# Antibody recognition of a DUF433 domain-containing protein

The target is a DUF433 domain-containing protein, of which the sequence below may be a single domain. The binder is an antibody Fv.

Target: MKTAPRVISNPAILGGKLVVKGTRISVEFILELMTSGMTVSEIIKEYPQLTAADIKAAFNQDIATAIT

Starting Fv: VH: QVQLQQSGAELVKPGASVKISCKASGVTFNFYWINWVKQRPGKGLEWIGQIYLSNGDTNYNGKFKGKATLTADKSSSTAYMQLSSLSSEDSAVYFCARAAGDSPASTMFYWGQGTSVTVSS VL: DIQMTQTTSSLSASLGDRVTISCRASQDIDGYLNWYQQKPDGTVKLLIYYASRLQSGVPSRFSGSGSGTDYSLTISNLEQEDIATYFCQQDDDLPLTFGGGTKLEIK

Here is the predicted structure of the unmutated complex.
């Protein structure tokens, strides 16, 4: 059984940027929060629609993009 | 815990302007939209507009262009709304509310307590 | 602009009842629908976001459902503290728009 992807693109959301499914929060935004010094715990507190798994998925997507 | 504290009630005369503040606390950075919402007594809620706290970008409901001006001071994590040319139609409670994320269309997770503005002659 | 309609403006129910409040959008909003509670003292809080996701700290007797243009908020086992006005709001597109509200009273 395949699990549904946590990160999707939708042309109607942020011009098709990759977003966390069920939110309008981009992967790019999550990565910018982290590089600005926010911890996973701080991000979840300030952006309650995100889970630790969502943030991990954003990180894994970034690694996959950089390798290609 | 994220909290929004609004400035106190205002009693103003027709034709004047008023500036309402909304100070965010319990936040680490200023990467979010502050929305402003109007509620006349016994009426529903109307979205006025929003400001992105870190860079000052704004979006307005066209109904409120020319009436409301949104500004922000990111050093104090405070958003401001100025209402100009006040009339009785502007008598209402005004809320600020924080969205979470980079998208302008988003959920308002945290609400201020409301600021009552009364316009009287 | 996306119009949000709550056809029931007020509703009376008894303690322990199950009530459903309806909300309709003028176009498909793809589940981008939130529910807010405004208590009699004027305070507003988020209950439900993305149609069915329960905000932290909200009792499980609140639930949301719907898709496309038709959405609902269900309150099971009504309690005295549930006396409030309930607003739906779409966040699919700007301008953000609210339903007219449904005032819930306990008879």
């Amino acid at each position: 059984m395949k699990t549904a992807p946590r990160v999707i693109s939708n042309p109607a959301i942020l011009g098709g940027k990759l977003v966390v499914k069920g939110t309008r929060i981009s992967v790019e935004f999550i990565l910018e929060l982290m590089t600005s010094g926010m911890t996973v715990s701080e991000i979840i507190k300030e952006y309650p629609q995100l889970t630790a798994a969502d943030i991990k998925a954003a990180f894994n997507q970034d690694i996959a993009t950089a390798i290609t | 815990q994220v909290q929004l504290q609004q400035s106190g009630a205002e009693l103003v005369k027709p034709g004047a302007s008023v500036k309402i503040s909304c100070k965010a606390s319990g936040v680490t950075f200023n990467f979010y939209w502050i929305n402003w919402v109007k509620q006349r007594p016994g009426k529903g809620l109307e979205w006025i507009g929003q400001i992105y706290l870190s860079n000052g970008d704004t979006n307005y409901n066209g109904k409120f262009k020319g009436k409301a001006t949104l500004t922000a001071d990111k050093s104090s994590s405070t958003a401001y709304m100025q209402l100009s040319s006040l009339s009785s139609e502007d008598s209402a409670v005004y809320f600020c509310a924080r969205a979470a994320g980079d998208s302008p269309a988003s959920t308002m997770f945290y609400w201020g307590q409301g600021t009552s503005v009364t316009v009287s002659s | 602009d996306i119009q949000m309609t709550q056809t029931t403006s007020s509703l009376s129910a008894s303690l322990g009842d199950r009530v459903t409040i309806s909300c309709r959008a003028s176009q498909d909003i793809d589940g981008y629908l939130n529910w807010y509670q405004q208590k009699p003292d004027g305070t507003v809080k988020l209950l439900i976001y993305y149609a069915s996701r329960l905000q932290s700290g909200v009792p499980s007797r609140f639930s949301g459902s719907g898709s496309g243009t038709d959405y609902s908020l269900t309150i099971s086992n009504l309690e005295q503290e549930d006396i409030a006005t309930y607003f739906c709001q779409q966040d699919d597109d700007l301008p953000l728009t609210f339903g007219g509200g449904t005032k819930l009273e306990i008879k």

The site combines helical residues, including Phe29, Lys45 and Glu46, with loops that carry Ala12 to Leu14, Lys21 to Ser26, Met38 and Tyr47 to Gln49. Target residues have no prefix, while H: and L: mark the binder's heavy and light chains, each numbered sequentially. All structures and binding effects here are computed, not measured. Each mutant is made from the running best, initially the starting Fv, and compared with it.

1. Should the binder carry H:Tyr52His, its affinity is predicted to fall. This CDR-H2 tyrosine only grazes Phe29, yet with the smaller, more polar histidine the complex cannot be modelled with confidence. So slight a contact does not explain the loss.

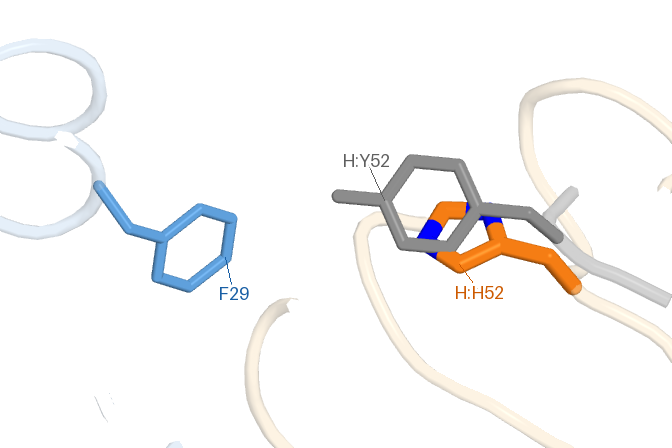
H:Tyr52His beside target Phe29, with the old side chain gray, the new one orange and target residues blue. These views use one predicted model apiece and draw its polar contacts as dashes; only those that persist from model to model count as bonds in the text.

2. The mutant H:Thr28Tyr + H:Phe109Arg gives a predicted loss of affinity. In CDR-H1, H:Thr28 rests on Met38 and hydrogen-bonds to Glu46, while in CDR-H3, H:Phe109 covers Pro48 and Gln49. The mutant has no reliable pose. Added bulk at the first position or charge at the second could be responsible, but the two cannot be separated.

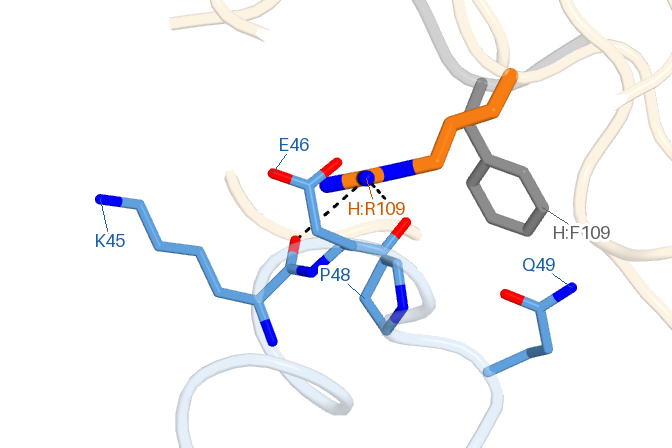
H:Phe109Arg with target Lys45, Glu46, Pro48 and Gln49.

3. When L:Tyr32Glu is introduced, predicted binding declines. The CDR-L1 tyrosine lies against Ile13 and Arg24, and with glutamate the binder's placement becomes uncertain. A carboxylate might pair with arginine, but the broad face of a ring appears to be worth more here.

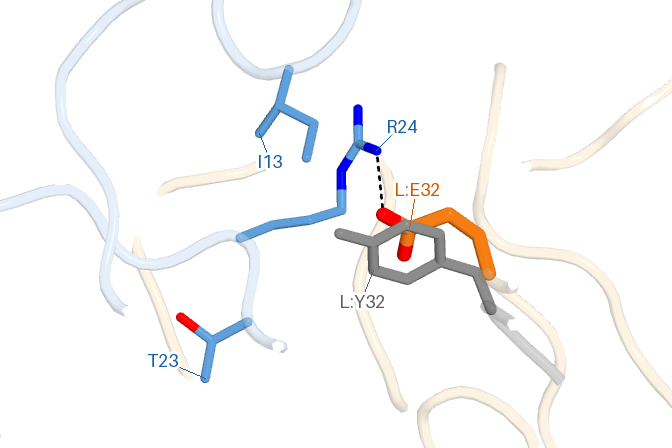
L:Tyr32Glu with target Ile13, Thr23 and Arg24.

4. For H:Ser106Asn, computed affinity shows no real departure from the running best. Serine and asparagine both merely brush Gln49, suggesting that this CDR-H3 position is peripheral enough to accept either small polar group. The serine stays.

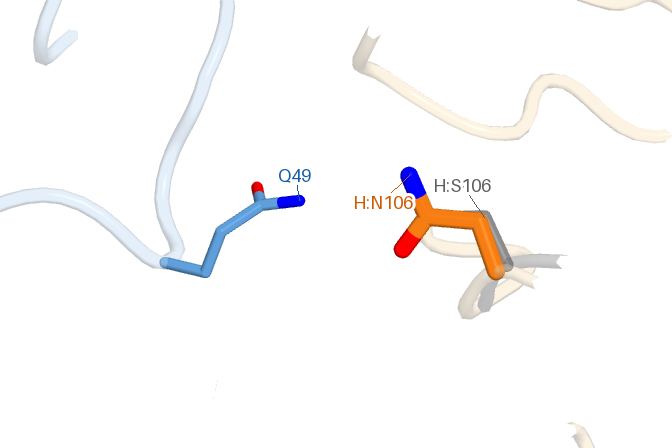
H:Ser106Asn beside target Gln49.

5. With H:Tyr110Asp, predicted affinity rises. The tyrosine, at the end of CDR-H3, lies on Pro48 and hydrogen-bonds to the Lys45 backbone. Aspartate makes no lasting target contact, and the salt bridge from H:Arg98 to Glu46 also disappears. These losses cannot account for the gain, whose cause may lie in the conformation of the loop. This mutant becomes the running best.

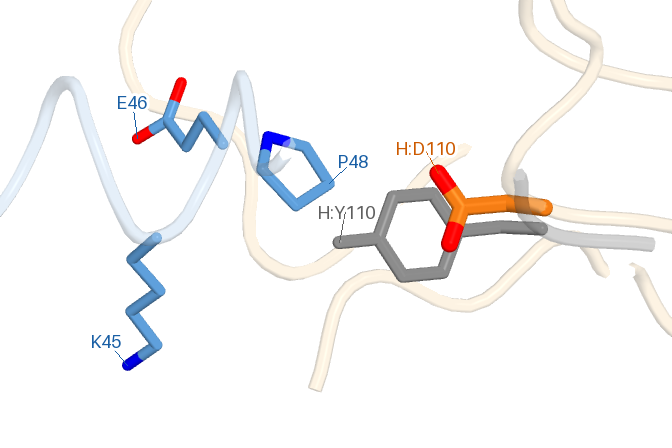
H:Tyr110Asp with target Lys45, Glu46 and Pro48.

6. Should the binder carry H:Gly101Phe, its affinity is expected to fall sharply. The CDR-H3 glycine sits just within reach of Ile25, Phe29 and Tyr47, and no credible complex emerges with phenylalanine. Although these neighbors are hydrophobic, there is probably no room for a ring, or the loop may need glycine's backbone freedom.

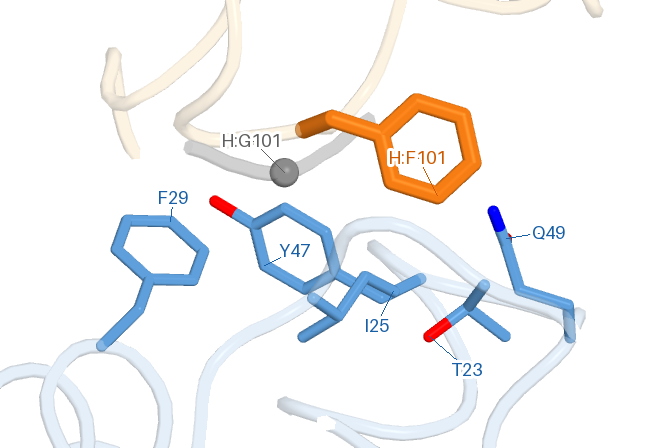
H:Gly101Phe with target Thr23, Ile25, Phe29, Tyr47 and Gln49.

7. The mutant H:Phe31Arg shows a predicted loss of affinity. The CDR-H1 phenylalanine packs against Phe29 and Leu33. Arginine keeps the Phe29 contact and a backbone hydrogen bond to Tyr47, and it adds a salt bridge to Glu32, but it leaves Leu33. In CDR-H3, H:Asp102 loses its hydrogen bond to the Ser26 backbone, and H:Ser103 loses both Leu14 and its bond to the Arg24 backbone. The new ion pair seems a poor exchange for a ring on this hydrophobic patch.

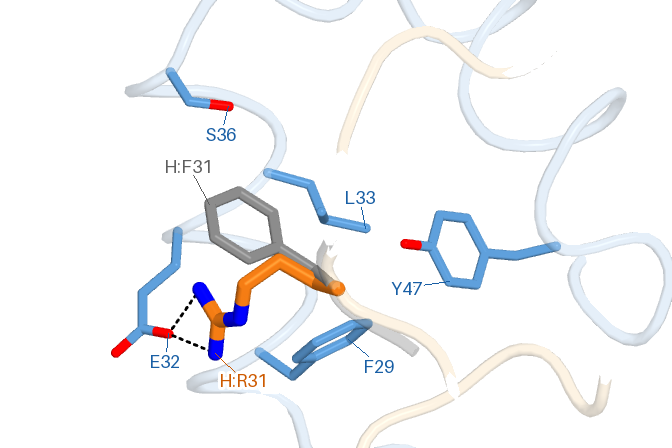
H:Phe31Arg with target Phe29, Glu32, Leu33, Ser36 and Tyr47.

8. When H:Arg98Tyr is introduced, modelled binding weakens. At the base of CDR-H3, either residue hydrogen-bonds to the Glu46 backbone, and the only contact lost is between H:Ser103 and Leu14. That explains little, though arginine's charge may still suit the acidic Glu46 even without a salt bridge.

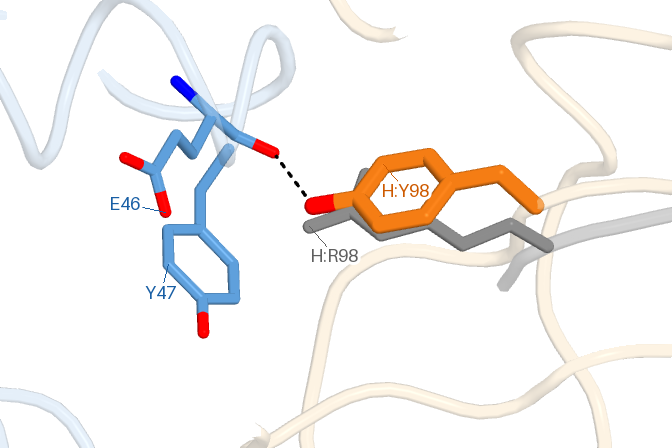
H:Arg98Tyr with target Glu46 and Tyr47.

9. For H:Tyr52Arg + H:Ser103Thr, the prediction is a decline in affinity. H:Arg52 gives up the light touch on Phe29. H:Thr103 still meets Leu14 and Arg24 but lacks serine's hydrogen bond to the Arg24 backbone. Elsewhere, H:Asp102 loses its bond to the Ser26 backbone, while the H:Gly26 backbone gains one to Lys45. Either mutation could be at fault.

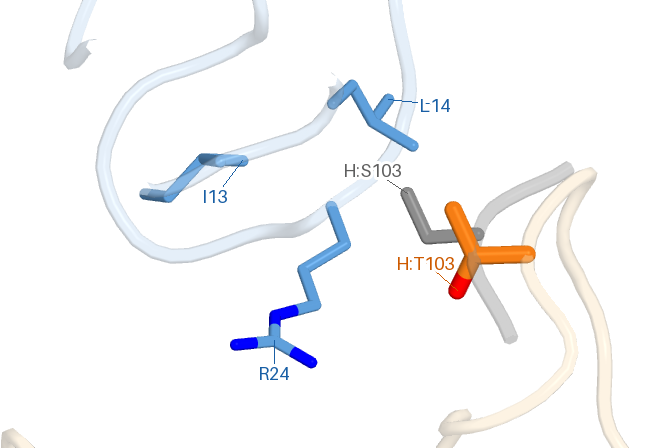
H:Ser103Thr with target Ile13, Leu14 and Arg24.

10. With L:Asp92Asn, predicted affinity stays about where it was. In CDR-L3, the salt bridge to Arg24 becomes a neutral hydrogen bond, and the bond from the binder's backbone persists. A polar partner for Arg24 apparently suffices here, charged or not. The aspartate is retained.

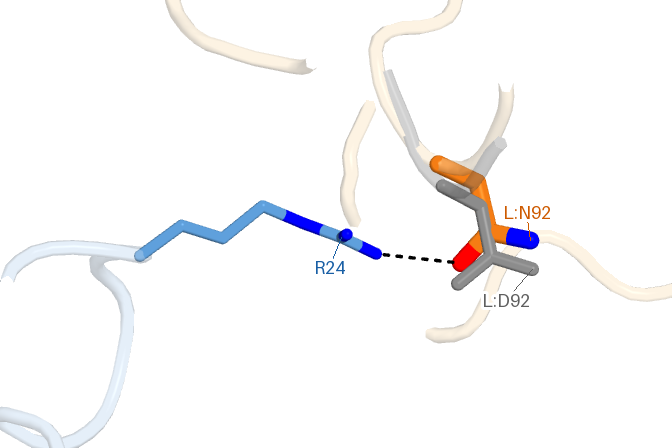
L:Asp92Asn beside target Arg24.

11. Should the binder carry H:Ala100His + H:Phe109Gly, its computed affinity drops steeply. H:Ala100 fits against Tyr47 and hydrogen-bonds through its backbone to Gln49, next to where H:Phe109 covers Pro48. No trustworthy pose remains. Histidine may crowd a tight spot, while glycine removes a packing surface and may loosen CDR-H3, but their separate costs are unknown.

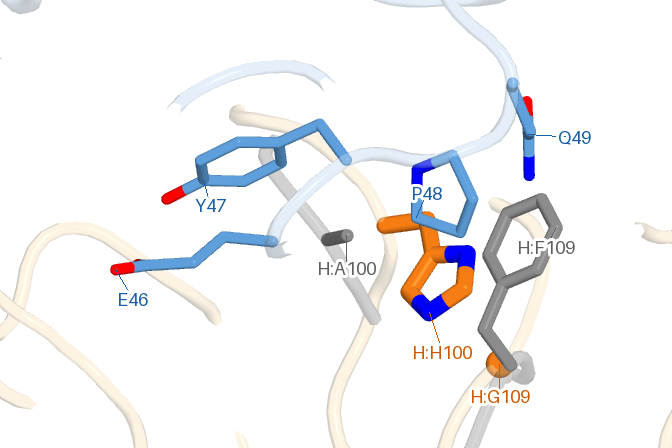
H:Ala100His + H:Phe109Gly with target Glu46, Tyr47, Pro48 and Gln49.

12. The mutant H:Tyr52Phe is predicted to bind about as well as the running best. Phenylalanine skims Phe29 just as tyrosine does, so the hydroxyl seems dispensable. Together with the histidine and arginine mutants, this suggests a preference for a six-membered aromatic ring, perhaps as support for neighboring loops. The tyrosine remains.

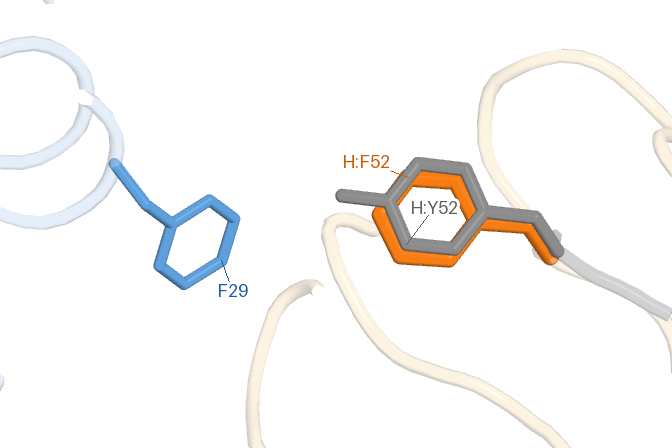
H:Tyr52Phe beside target Phe29.

13. When H:Thr28Met is introduced, predicted binding holds steady. Methionine keeps the Met38 contact and its own backbone bond to Glu46, but trades threonine's side-chain hydrogen bond for packing against Glu42 and Glu46. The exchange appears roughly even, and the mutation is not carried forward.

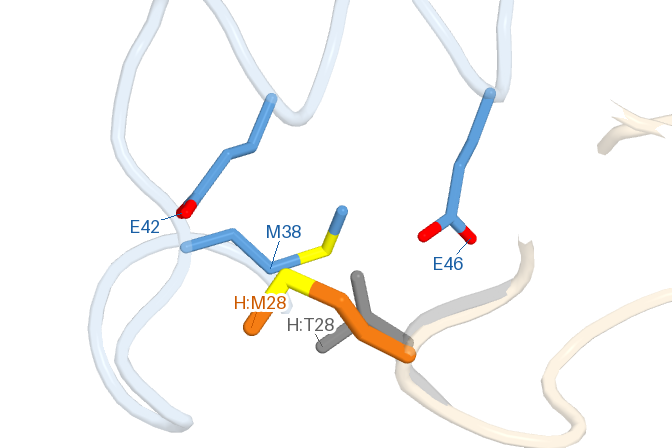
H:Thr28Met with target Met38, Glu42 and Glu46.

14. For H:Ala105Arg, computed affinity improves on the running best. The CDR-H3 alanine scarcely reaches Arg24, whereas arginine packs against it and adds a backbone hydrogen bond. Arginines can stack despite their like charges, which may be what happens here. Framework residue H:Val2 also gains contact with Glu46. The new interactions appear to outweigh the loss of both bonds from H:Asp102 to Ser26 and of the H:Ser103 contact with Leu14. This mutant becomes the running best.

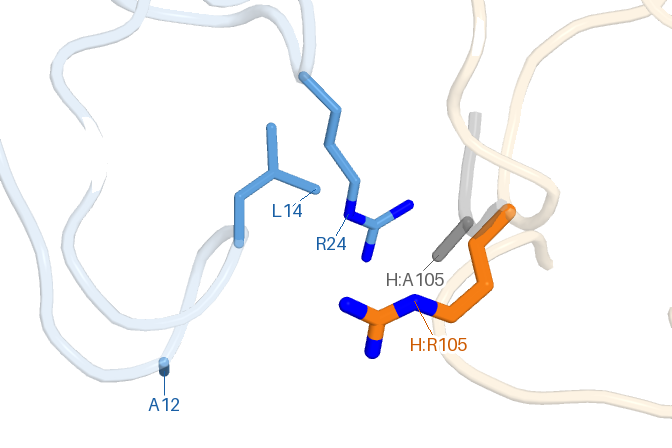
H:Ala105Arg with target Ala12, Leu14 and Arg24.

15. With H:Asp102Glu + L:Tyr32Trp, predicted affinity rises. H:Asp102 now touches only Phe29. Glutamate, one methylene longer, also packs on Leu14 and restores hydrogen bonds to the side chain and backbone of Ser26. The light-chain tyrosine by now contacts only Arg24, whereas the larger tryptophan spans Gly22, Thr23 and Arg24. H:Arg105 also gains a hydrogen bond to the Ala12 backbone. Both mutations plausibly help, though neither is tested alone, and both are kept.

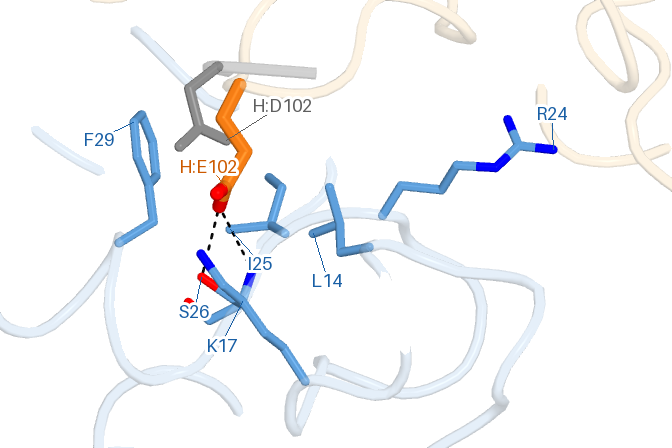
H:Asp102Glu with target Leu14, Lys17, Arg24, Ile25, Ser26 and Phe29.

The best design overall carries H:Asp102Glu + H:Ala105Arg + H:Tyr110Asp + L:Tyr32Trp. It is predicted to bind far better than the starting Fv, and its interface is modelled with confidence.

Final Fv: VH: QVQLQQSGAELVKPGASVKISCKASGVTFNFYWINWVKQRPGKGLEWIGQIYLSNGDTNYNGKFKGKATLTADKSSSTAYMQLSSLSSEDSAVYFCARAAGESPRSTMFDWGQGTSVTVSS VL: DIQMTQTTSSLSASLGDRVTISCRASQDIDGWLNWYQQKPDGTVKLLIYYASRLQSGVPSRFSGSGSGTDYSLTISNLEQEDIATYFCQQDDDLPLTFGGGTKLEIK

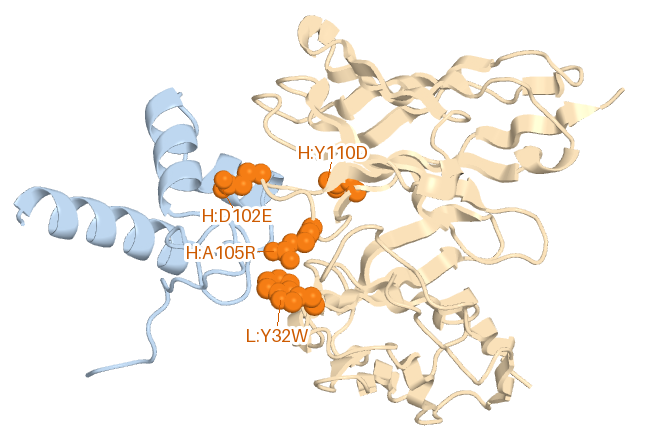
The final complex, with the target pale blue, the binder pale orange and side chains that differ from the start as orange spheres.

The predictions favor a binder that surrounds target Arg24, with a large aromatic ring at L:32, arginine at H:105 and polar partners at L:91 and L:92. Both of the latter are aspartates in the final design, though asparagine serves about as well at L:92. At H:102 they favor, alongside L:Trp32, a glutamate long enough to reach Ser26 while lying against Leu14 and Phe29.

Across the rest of the site, the favored design places H:Phe31 on Phe29, H:Phe29 on Ser36 and Met38, H:Ala100 on Tyr47, and H:Phe109 on Pro48 and Gln49. Glu46 is met by H:Arg98 and by threonine or methionine at H:28. Tyrosine or phenylalanine suits H:52, and aspartate is preferred to tyrosine at H:110 despite making no steady contact.

The predictions argue most strongly against bulk at H:Gly101 and against enlarging H:Ala100 while stripping H:Phe109. They also disfavor histidine at H:52, tyrosine at H:98, and charged replacements for the rings at H:31 and L:32, even with an opposite charge nearby on the target.